Shaping a minibinder against a DUF2750 domain-containing protein

A tryptophan on a helix marks the binding site of this target, a DUF2750 domain-containing protein from a Myxococcales bacterium. The site also includes a second tryptophan in a loop, small and nonpolar residues, and several charged side chains.

Target sequence: MHPDKFRNILAFDAPGRYDYFVRKVCDFEAIWGLYKEGWATGMTEHQASAIPVWPEREFAACCATGEWDGFTPKAIALHDFLDSWLPGATAEGRAFAIFPTPSEKAVTVESDRLLSDLRSEMASYT

Starting minibinder, 76 residues long: GPITFDQVFVHLDERGGLRVRPAPGEDSPPLTPAELRAAVRRQLERLIVQSPDPARRAAYEAALARLPESEIVVLQ

The two are predicted to dock like this:
Amino acid sequence: MHPDKFRNILAFDAPGRYDYFVRKVCDFEAIWGLYKEGWATGMTEHQASAIPVWPEREFAACCATGEWDGFTPKAIALHDFLDSWLPGATAEGRAFAIFPTPSEKAVTVESDRLLSDLRSEMASYT
Amino acid sequence: GPITFDQVFVHLDERGGLRVRPAPGEDSPPLTPAELRAAVRRQLERLIVQSPDPARRAAYEAALARLPESEIVVLQ
């Protein structure tokens, strides 16, 4: 990834990073999480059960610090995300934290809203 | 805040039966039956701690108690 792209996108506010996530996930057909024997969860004190996800490997990697030291970025195919992750998270009442950064909180979204936004973006490619 | 490790999503059907969805990623091998049962145990323990609804907590506790002998249905 170009260093200027990396810095510019990290400077987006949380709604801007959410919009970027939706576009890039549909373009790349991949979501990134952090993994170490299981998927990282629990980003904030009032989002302790939220699952963090990123649009690109490098954005996930820069959050693998502190309590998440030793976690590594791991890709999730878009079809697996839609078919297994979103229904699974709904069944447990889990939200997603979309594109957190080392210094900024993410938009938190429920699976039904995230699915709707992803499907709307996918429709624009046809 | 506390870090947790999720390997599966757990759902209890109307009769309390264990249903599980995988959390698949790139190059993830399938869990062996022993690994699956261990992952379900950890997830139930987490759900008991995290659930604000007493009825859901009680259902998860009952499922955890039965887990050694339970059939685990993996959803596609």

Every structure and outcome here is computed, and none has been tested in the laboratory. Each trial edits the binder, starting from the best design so far, and is judged against that design.

Trial 1 combines p.Phe5Ile and p.Ala23Tyr, and predicted affinity decreases sharply. The binder's loop residue Phe5 only grazes target Gly38 and Trp39, whereas Ile5 forms a backbone hydrogen bond with Trp39 and packs against target Trp39, Thr41, Ile51 and Arg94. Tyr23, in another loop, keeps alanine's contacts with target Trp39 and Trp85. However, binder Arg21 loses target Gly88, and binder Pro22 loses its bond to target Ser84. The bulky tyrosine may displace the neighboring strand, though this trial cannot separate the edits.

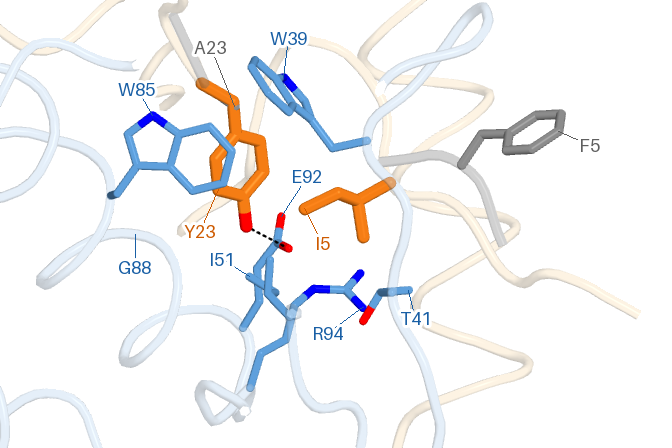
The edits p.Phe5Ile and p.Ala23Tyr, with old side chains gray, new ones orange, and target residues including Trp39, Ile51 and Trp85 blue. Throughout, dashed lines are the polar contacts of just the one model drawn; a bond that most other predictions lack is treated as absent in the text.

Trial 2, p.Phe9Gln with p.Arg56Glu, is predicted to be severely damaging. Phe9, on the binder's first strand, nestles among target Ile51, Trp85, Gly88, Ala89 and Glu92, while Arg56, on its second helix, skims target Ala91 and Glu92. The variant cannot be placed reliably. Polar glutamine probably suits this largely nonpolar patch poorly, and the new glutamate may repel Glu92.

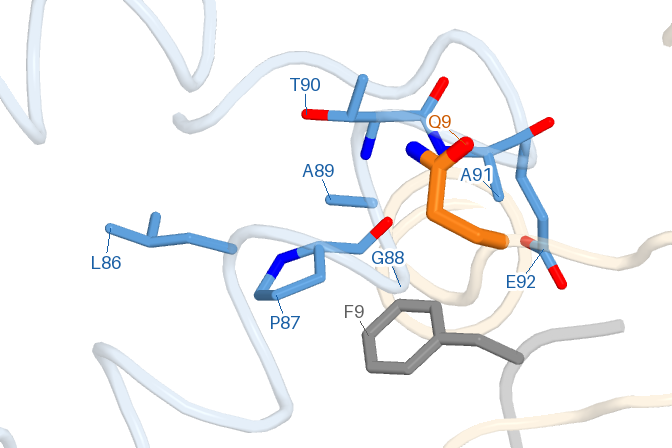
The edit p.Phe9Gln laid onto the earlier pose, near target Gly88, Ala89 and Glu92.

Trial 3 makes p.Gln50His, which is predicted to be tolerated, with little change. This position on the binder's first helix trades a faint contact with target Arg94 for packing against target Met43. The exchange brings no evident benefit and is not kept.

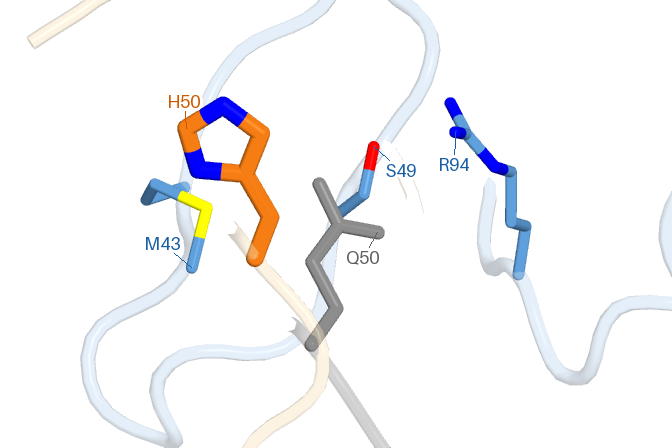
The edit p.Gln50His with target Met43, Ser49 and Arg94.

In trial 4, p.Phe5Trp and p.Ala23Ser send computed binding far down. The binder adopts a different pose, and both positions leave target Trp39. Trp5 now contacts target Asp13, Pro15, Gly16 and Asp19, while Ser23 merely brushes target Pro15 and Arg113. The larger ring, or a polar serine beside target Trp85, may disfavor the original arrangement.

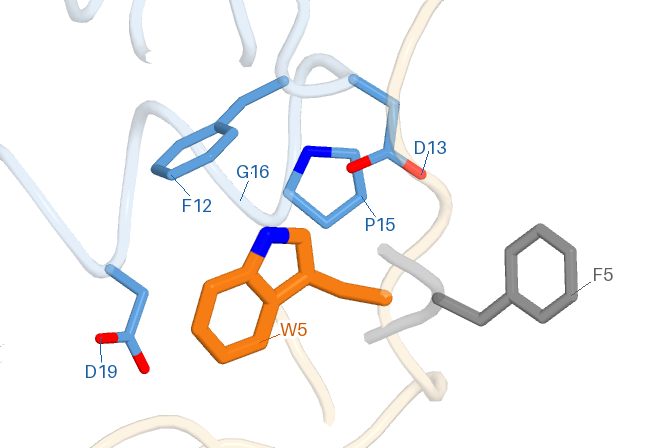
The edit p.Phe5Trp, with the old binder laid onto the new pose, near target Asp13, Pro15 and Asp19.

Trial 5 pairs p.Asp6Ser with p.Arg46Gln and is predicted to destabilize the complex greatly. Beforehand, the binder's loop residue Asp6 hardly reaches target Trp39, and its helical Arg46 has no consistent partner on the target. These sparse contacts do not explain why the variant lacks a dependable pose.

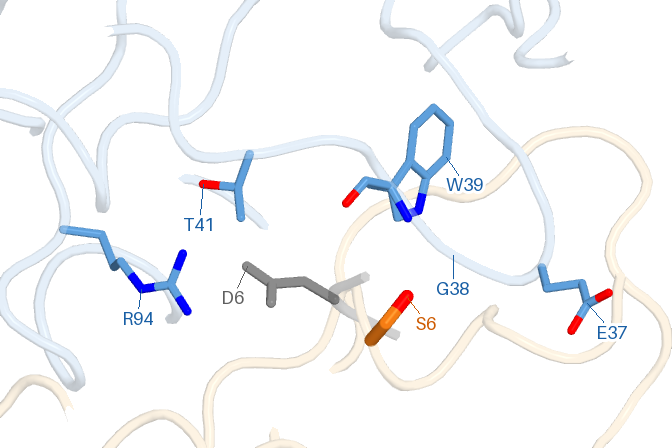
The edit p.Asp6Ser laid onto the earlier pose, near target Glu37, Gly38 and Trp39.

With p.Pro24Lys and p.Ser28Tyr in trial 6, predicted affinity is much lower. Binder Pro24 rests against target Asp80 and makes a backbone hydrogen bond with target Trp85, while Ser28, further along the loop, lightly touches target Lys74. No convincing pose emerges afterward. Losing proline's rigidity is one possible cause, and tyrosine's bulk is another.

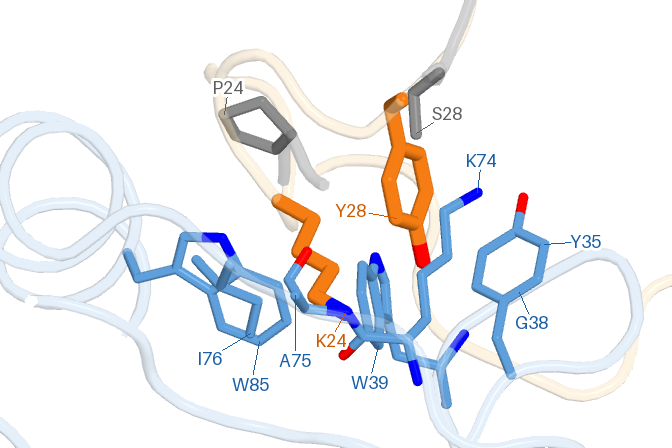
The edits p.Pro24Lys and p.Ser28Tyr laid onto the earlier pose, near target Trp39, Lys74 and Trp85.

Trial 7 introduces p.Glu26Lys and p.Gln50Glu, and predicted affinity increases. The binder's loop residue 26 retains its packing and backbone hydrogen bond with target Ala75 despite the charge reversal. Glu50 turns glutamine's marginal contact with target Arg94 into a salt bridge. That pairing of opposite charges is a plausible source of the gain, although the lysine may contribute. Both edits are carried forward.

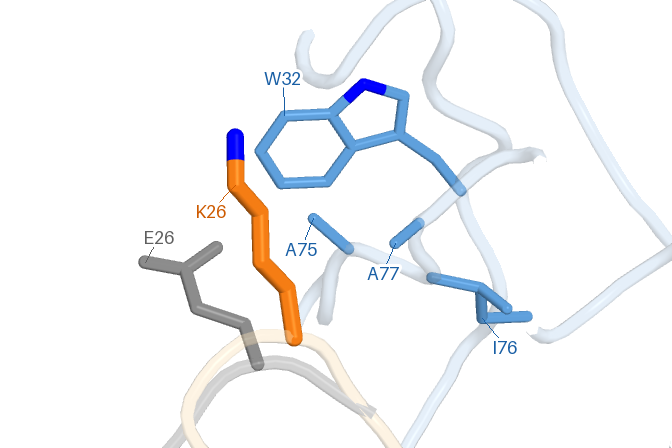
The edit p.Glu26Lys with target Ala75, Ile76 and Ala77.

Trial 8, p.Thr4Ser with p.Val8Pro, is predicted to be highly damaging. The binder's loop residue Thr4 lies against target Gly38, Trp39 and Phe71. Serine, a methyl group smaller, loses Trp39, and binder Ile3 also loses target Met43. Position 8 has only slight contact with target Glu92 either way, but proline lacks a backbone amide hydrogen and may distort the first strand.

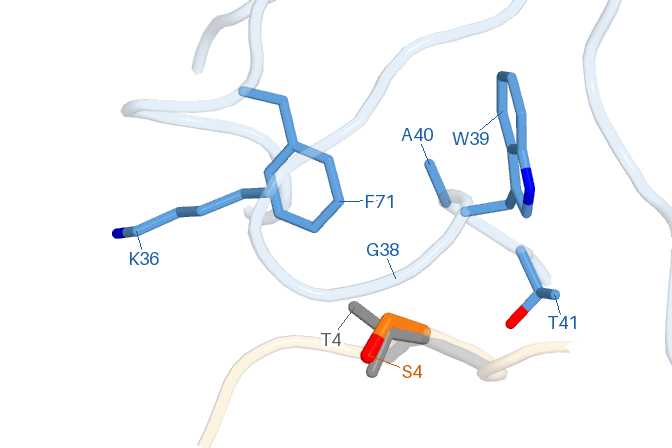
The edit p.Thr4Ser with target Gly38, Trp39 and Phe71.

In trial 9, p.Thr4Ile and p.Phe9Tyr lower predicted affinity steeply. With no reliable pose, neither Thr4's packing near target Trp39 nor Phe9's near target Trp85 has a clear replacement. Tyrosine adds just a hydroxyl, but burying one without a partner can be costly. Isoleucine could also crowd the target's loop.

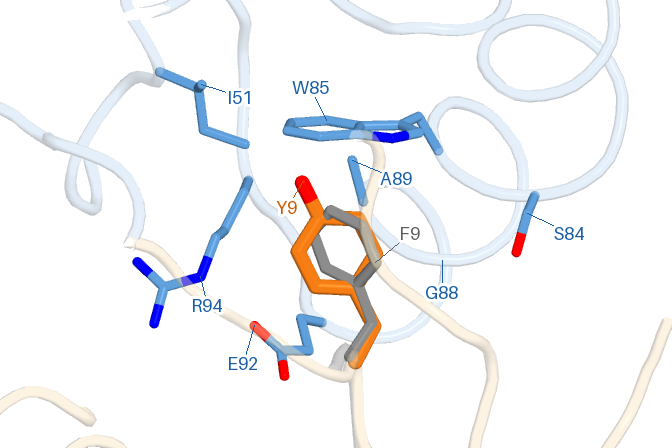
The edit p.Phe9Tyr laid onto the earlier pose, near target Ile51, Trp85 and Ala89.

Trial 10 makes p.Phe9Ala and p.His11Met, and computed binding goes down markedly. The binder's first strand gives up both the ring that meets target Ile51 and Trp85 and the histidine that leans on target Ala91, and its placement becomes uncertain. Alanine probably leaves the ring's space unfilled, though methionine may share the blame.

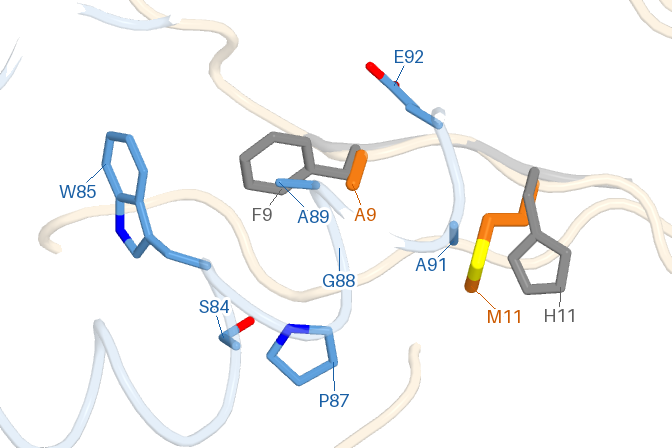
The edits p.Phe9Ala and p.His11Met laid onto the earlier pose, near target Trp85, Gly88 and Ala91.

Trial 11, p.Ile3Arg with p.Pro22Leu, is predicted to be advantageous. Arg3, in the binder's opening loop, preserves the backbone hydrogen bond with target Thr41 and the packing against target Thr41 and Met43. Leu22, on the second strand, preserves the backbone bond to target Ser84. The unchanged contacts leave the gain unexplained. Both edits are kept.

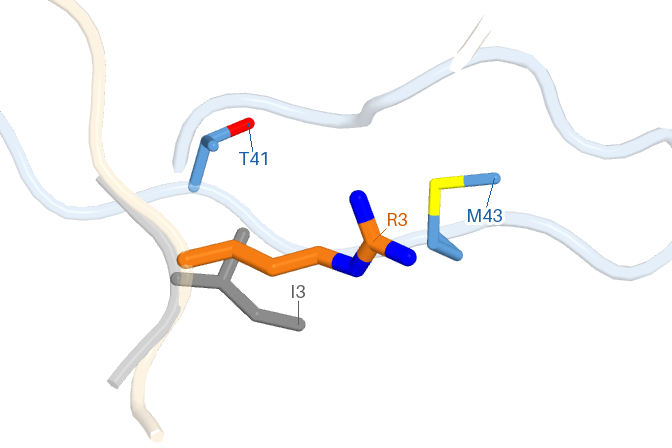
The edit p.Ile3Arg with target Thr41 and Met43.

After p.Arg3Tyr and p.Phe5Val in trial 12, predicted affinity is lower. In the best design so far, Phe5 bonds to the backbone of target Trp39 and packs against target Trp39, Thr41, Ile51 and Trp85, while Arg3 holds Thr41. Neither replacement keeps a steady contact, suggesting that the opening loop lets go. Binder Gln7 and Leu22 also lose their bonds to target Tyr35 and Ser84. New contacts from binder Arg21 to target Ser84 and binder Arg56 to target Ala91 apparently do not compensate.

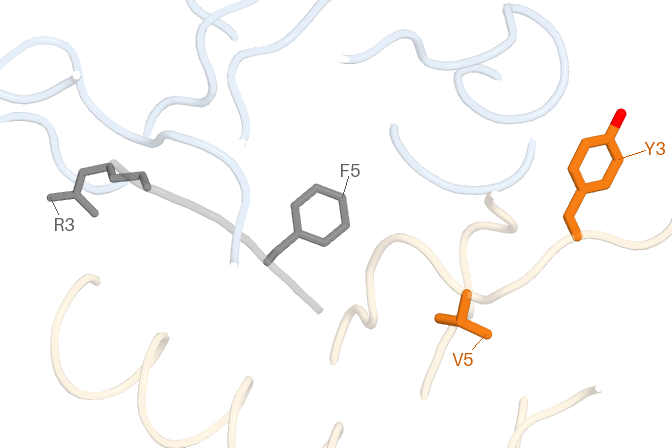
The edits p.Phe5Val and p.Arg3Tyr, with the old binder laid onto the new pose.

Trial 13 makes p.Ser28Thr, and predicted affinity is essentially unchanged. Threonine hydrogen bonds to target Lys74, which serine only brushes at this stage, but binder Gln7 stops packing against target Tyr35. The two effects may cancel, and serine stays.

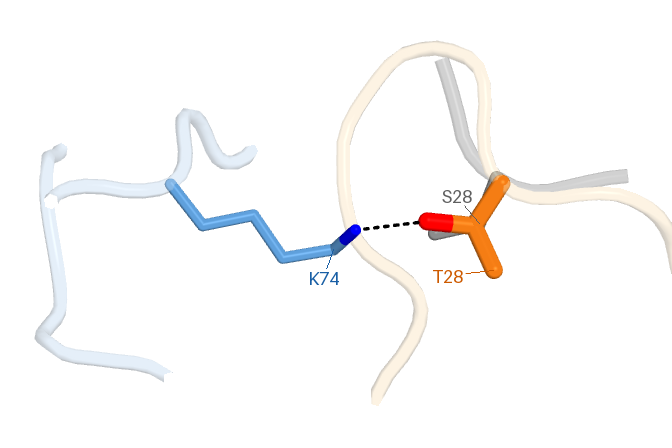
The edit p.Ser28Thr with target Lys74.

In trial 14, p.Val8Lys and p.Gln76Ser are predicted to destabilize the complex severely. The binder's strand residue Val8 and terminal Gln76 make only glancing contacts, with target Glu92 and Asp83 respectively, yet the variant has no trustworthy pose. The contacts offer no explanation, although valine may support the binder's own fold.

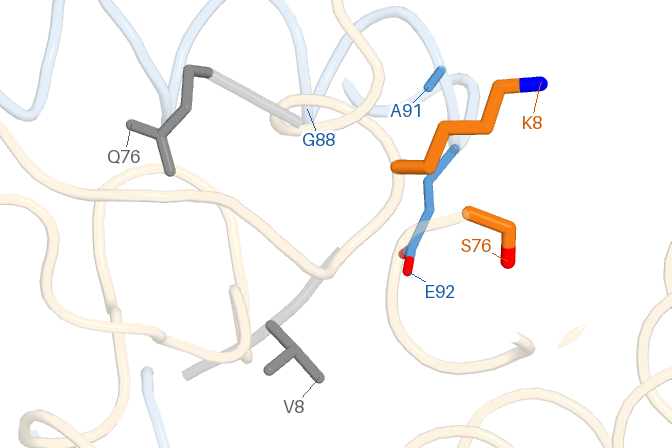
The edits p.Val8Lys and p.Gln76Ser laid onto the earlier pose, near target Gly88, Ala91 and Glu92.

Trial 15 combines p.Ala23Trp and p.Lys26Ile, and computed binding goes far down. Trp23 adds packing against target Trp39 and Ile51, and Ile26 adds target Ala77. Binder Pro2 and Pro24 gain contacts too, but Leu22 loses its bond to target Ser84. The same bond disappears with tyrosine at position 23 in trial 1, suggesting that a large ring here pushes the second strand out of place.

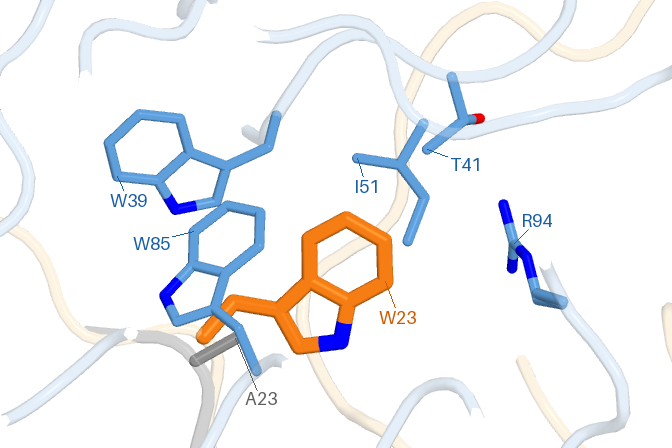
The edit p.Ala23Trp with target Trp39, Ile51 and Trp85.

Trial 16 applies p.Pro24Lys alone, which is predicted to be very damaging. Proline's fit against target Asp80 and Trp85 gives way to an uncertain pose, even though lysine could in principle pair with the aspartate. This edit is thus enough to cause a loss like that of trial 6, perhaps by loosening the loop.

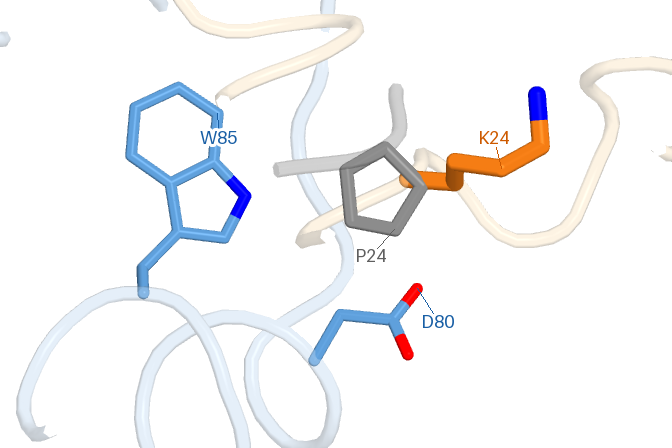
The edit p.Pro24Lys laid onto the earlier pose, near target Asp80 and Trp85.

Trial 17 applies p.Phe5Ile alone, and predicted affinity is higher. Ile5 keeps the backbone bond with target Trp39 and the packing against target Thr41 and Ile51, while exchanging packing on both tryptophans for target Arg94. Binder Arg46 gains a hydrogen bond to the backbone of target Glu37, and binder Gln7 loses target Tyr35. Isoleucine's compact, branched shape may fit better here, and it is carried forward. This points to Tyr23 as the likely problem in trial 1, although the surrounding design has since changed.

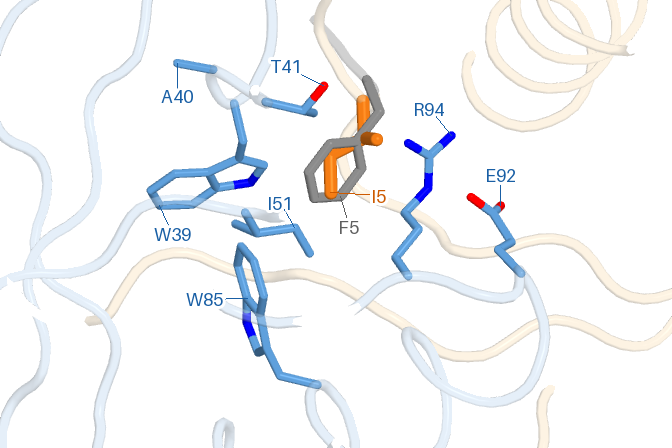
The edit p.Phe5Ile with target Trp39, Thr41, Ile51 and Arg94.

With p.Pro24Leu in trial 18, predicted affinity decreases greatly. Removing the proline that meets target Asp80 and Trp85 again leaves the binder without a reliable placement. Since nonpolar leucine fares as poorly as charged lysine, the likely requirement is proline's ring and the backbone shape it imposes.

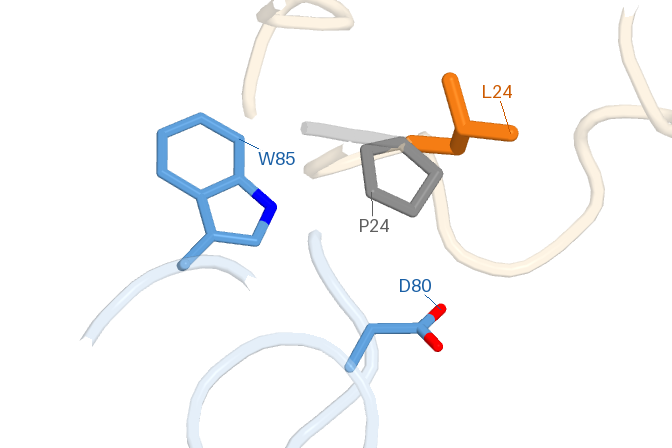
The edit p.Pro24Leu laid onto the earlier pose, near target Asp80 and Trp85.

The overall best design comes from trial 17 and carries p.Ile3Arg, p.Phe5Ile, p.Pro22Leu, p.Glu26Lys and p.Gln50Glu. Its predicted affinity is far higher than that of the starting design, and its interface is modelled with confidence.

Final sequence: GPRTIDQVFVHLDERGGLRVRLAPGKDSPPLTPAELRAAVRRQLERLIVESPDPARRAAYEAALARLPESEIVVLQ

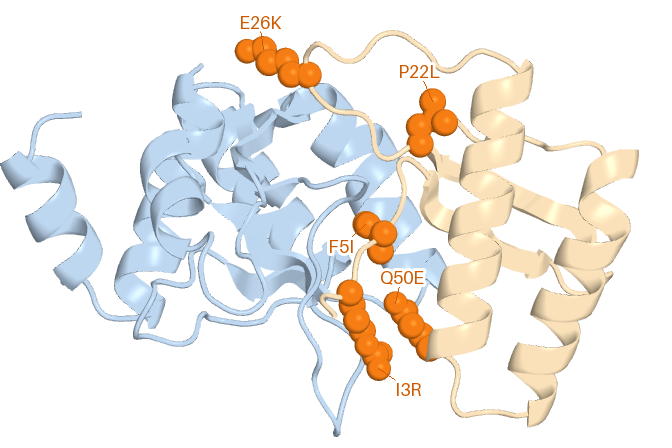
The whole final complex, with the target pale blue, the binder pale orange, and side chains that differ from the start as orange spheres.

The predictions favor a binder that covers the surface around target Trp85 and Ile51 with closely sized nonpolar side chains: isoleucine at binder position 5, phenylalanine at 9, a small alanine at 23 and proline at 24. Single edits support the choices at 5 and 24, while those at 9 and 23 rest on paired edits. Around this core, the favored design has backbone hydrogen bonds from binder positions 3, 5, 22 and 26 to target Thr41, Trp39, Ser84 and Ala75, respectively. It also keeps binder Thr4 against target Trp39 and places an acidic side chain at 50 opposite target Arg94.

The predictions disfavor replacing binder Pro24 and, with the caution due to paired edits, changing Phe9, putting large rings at 23, or introducing proline or lysine at 8. They also give little reason to pursue extra contacts that come at the cost of existing backbone bonds.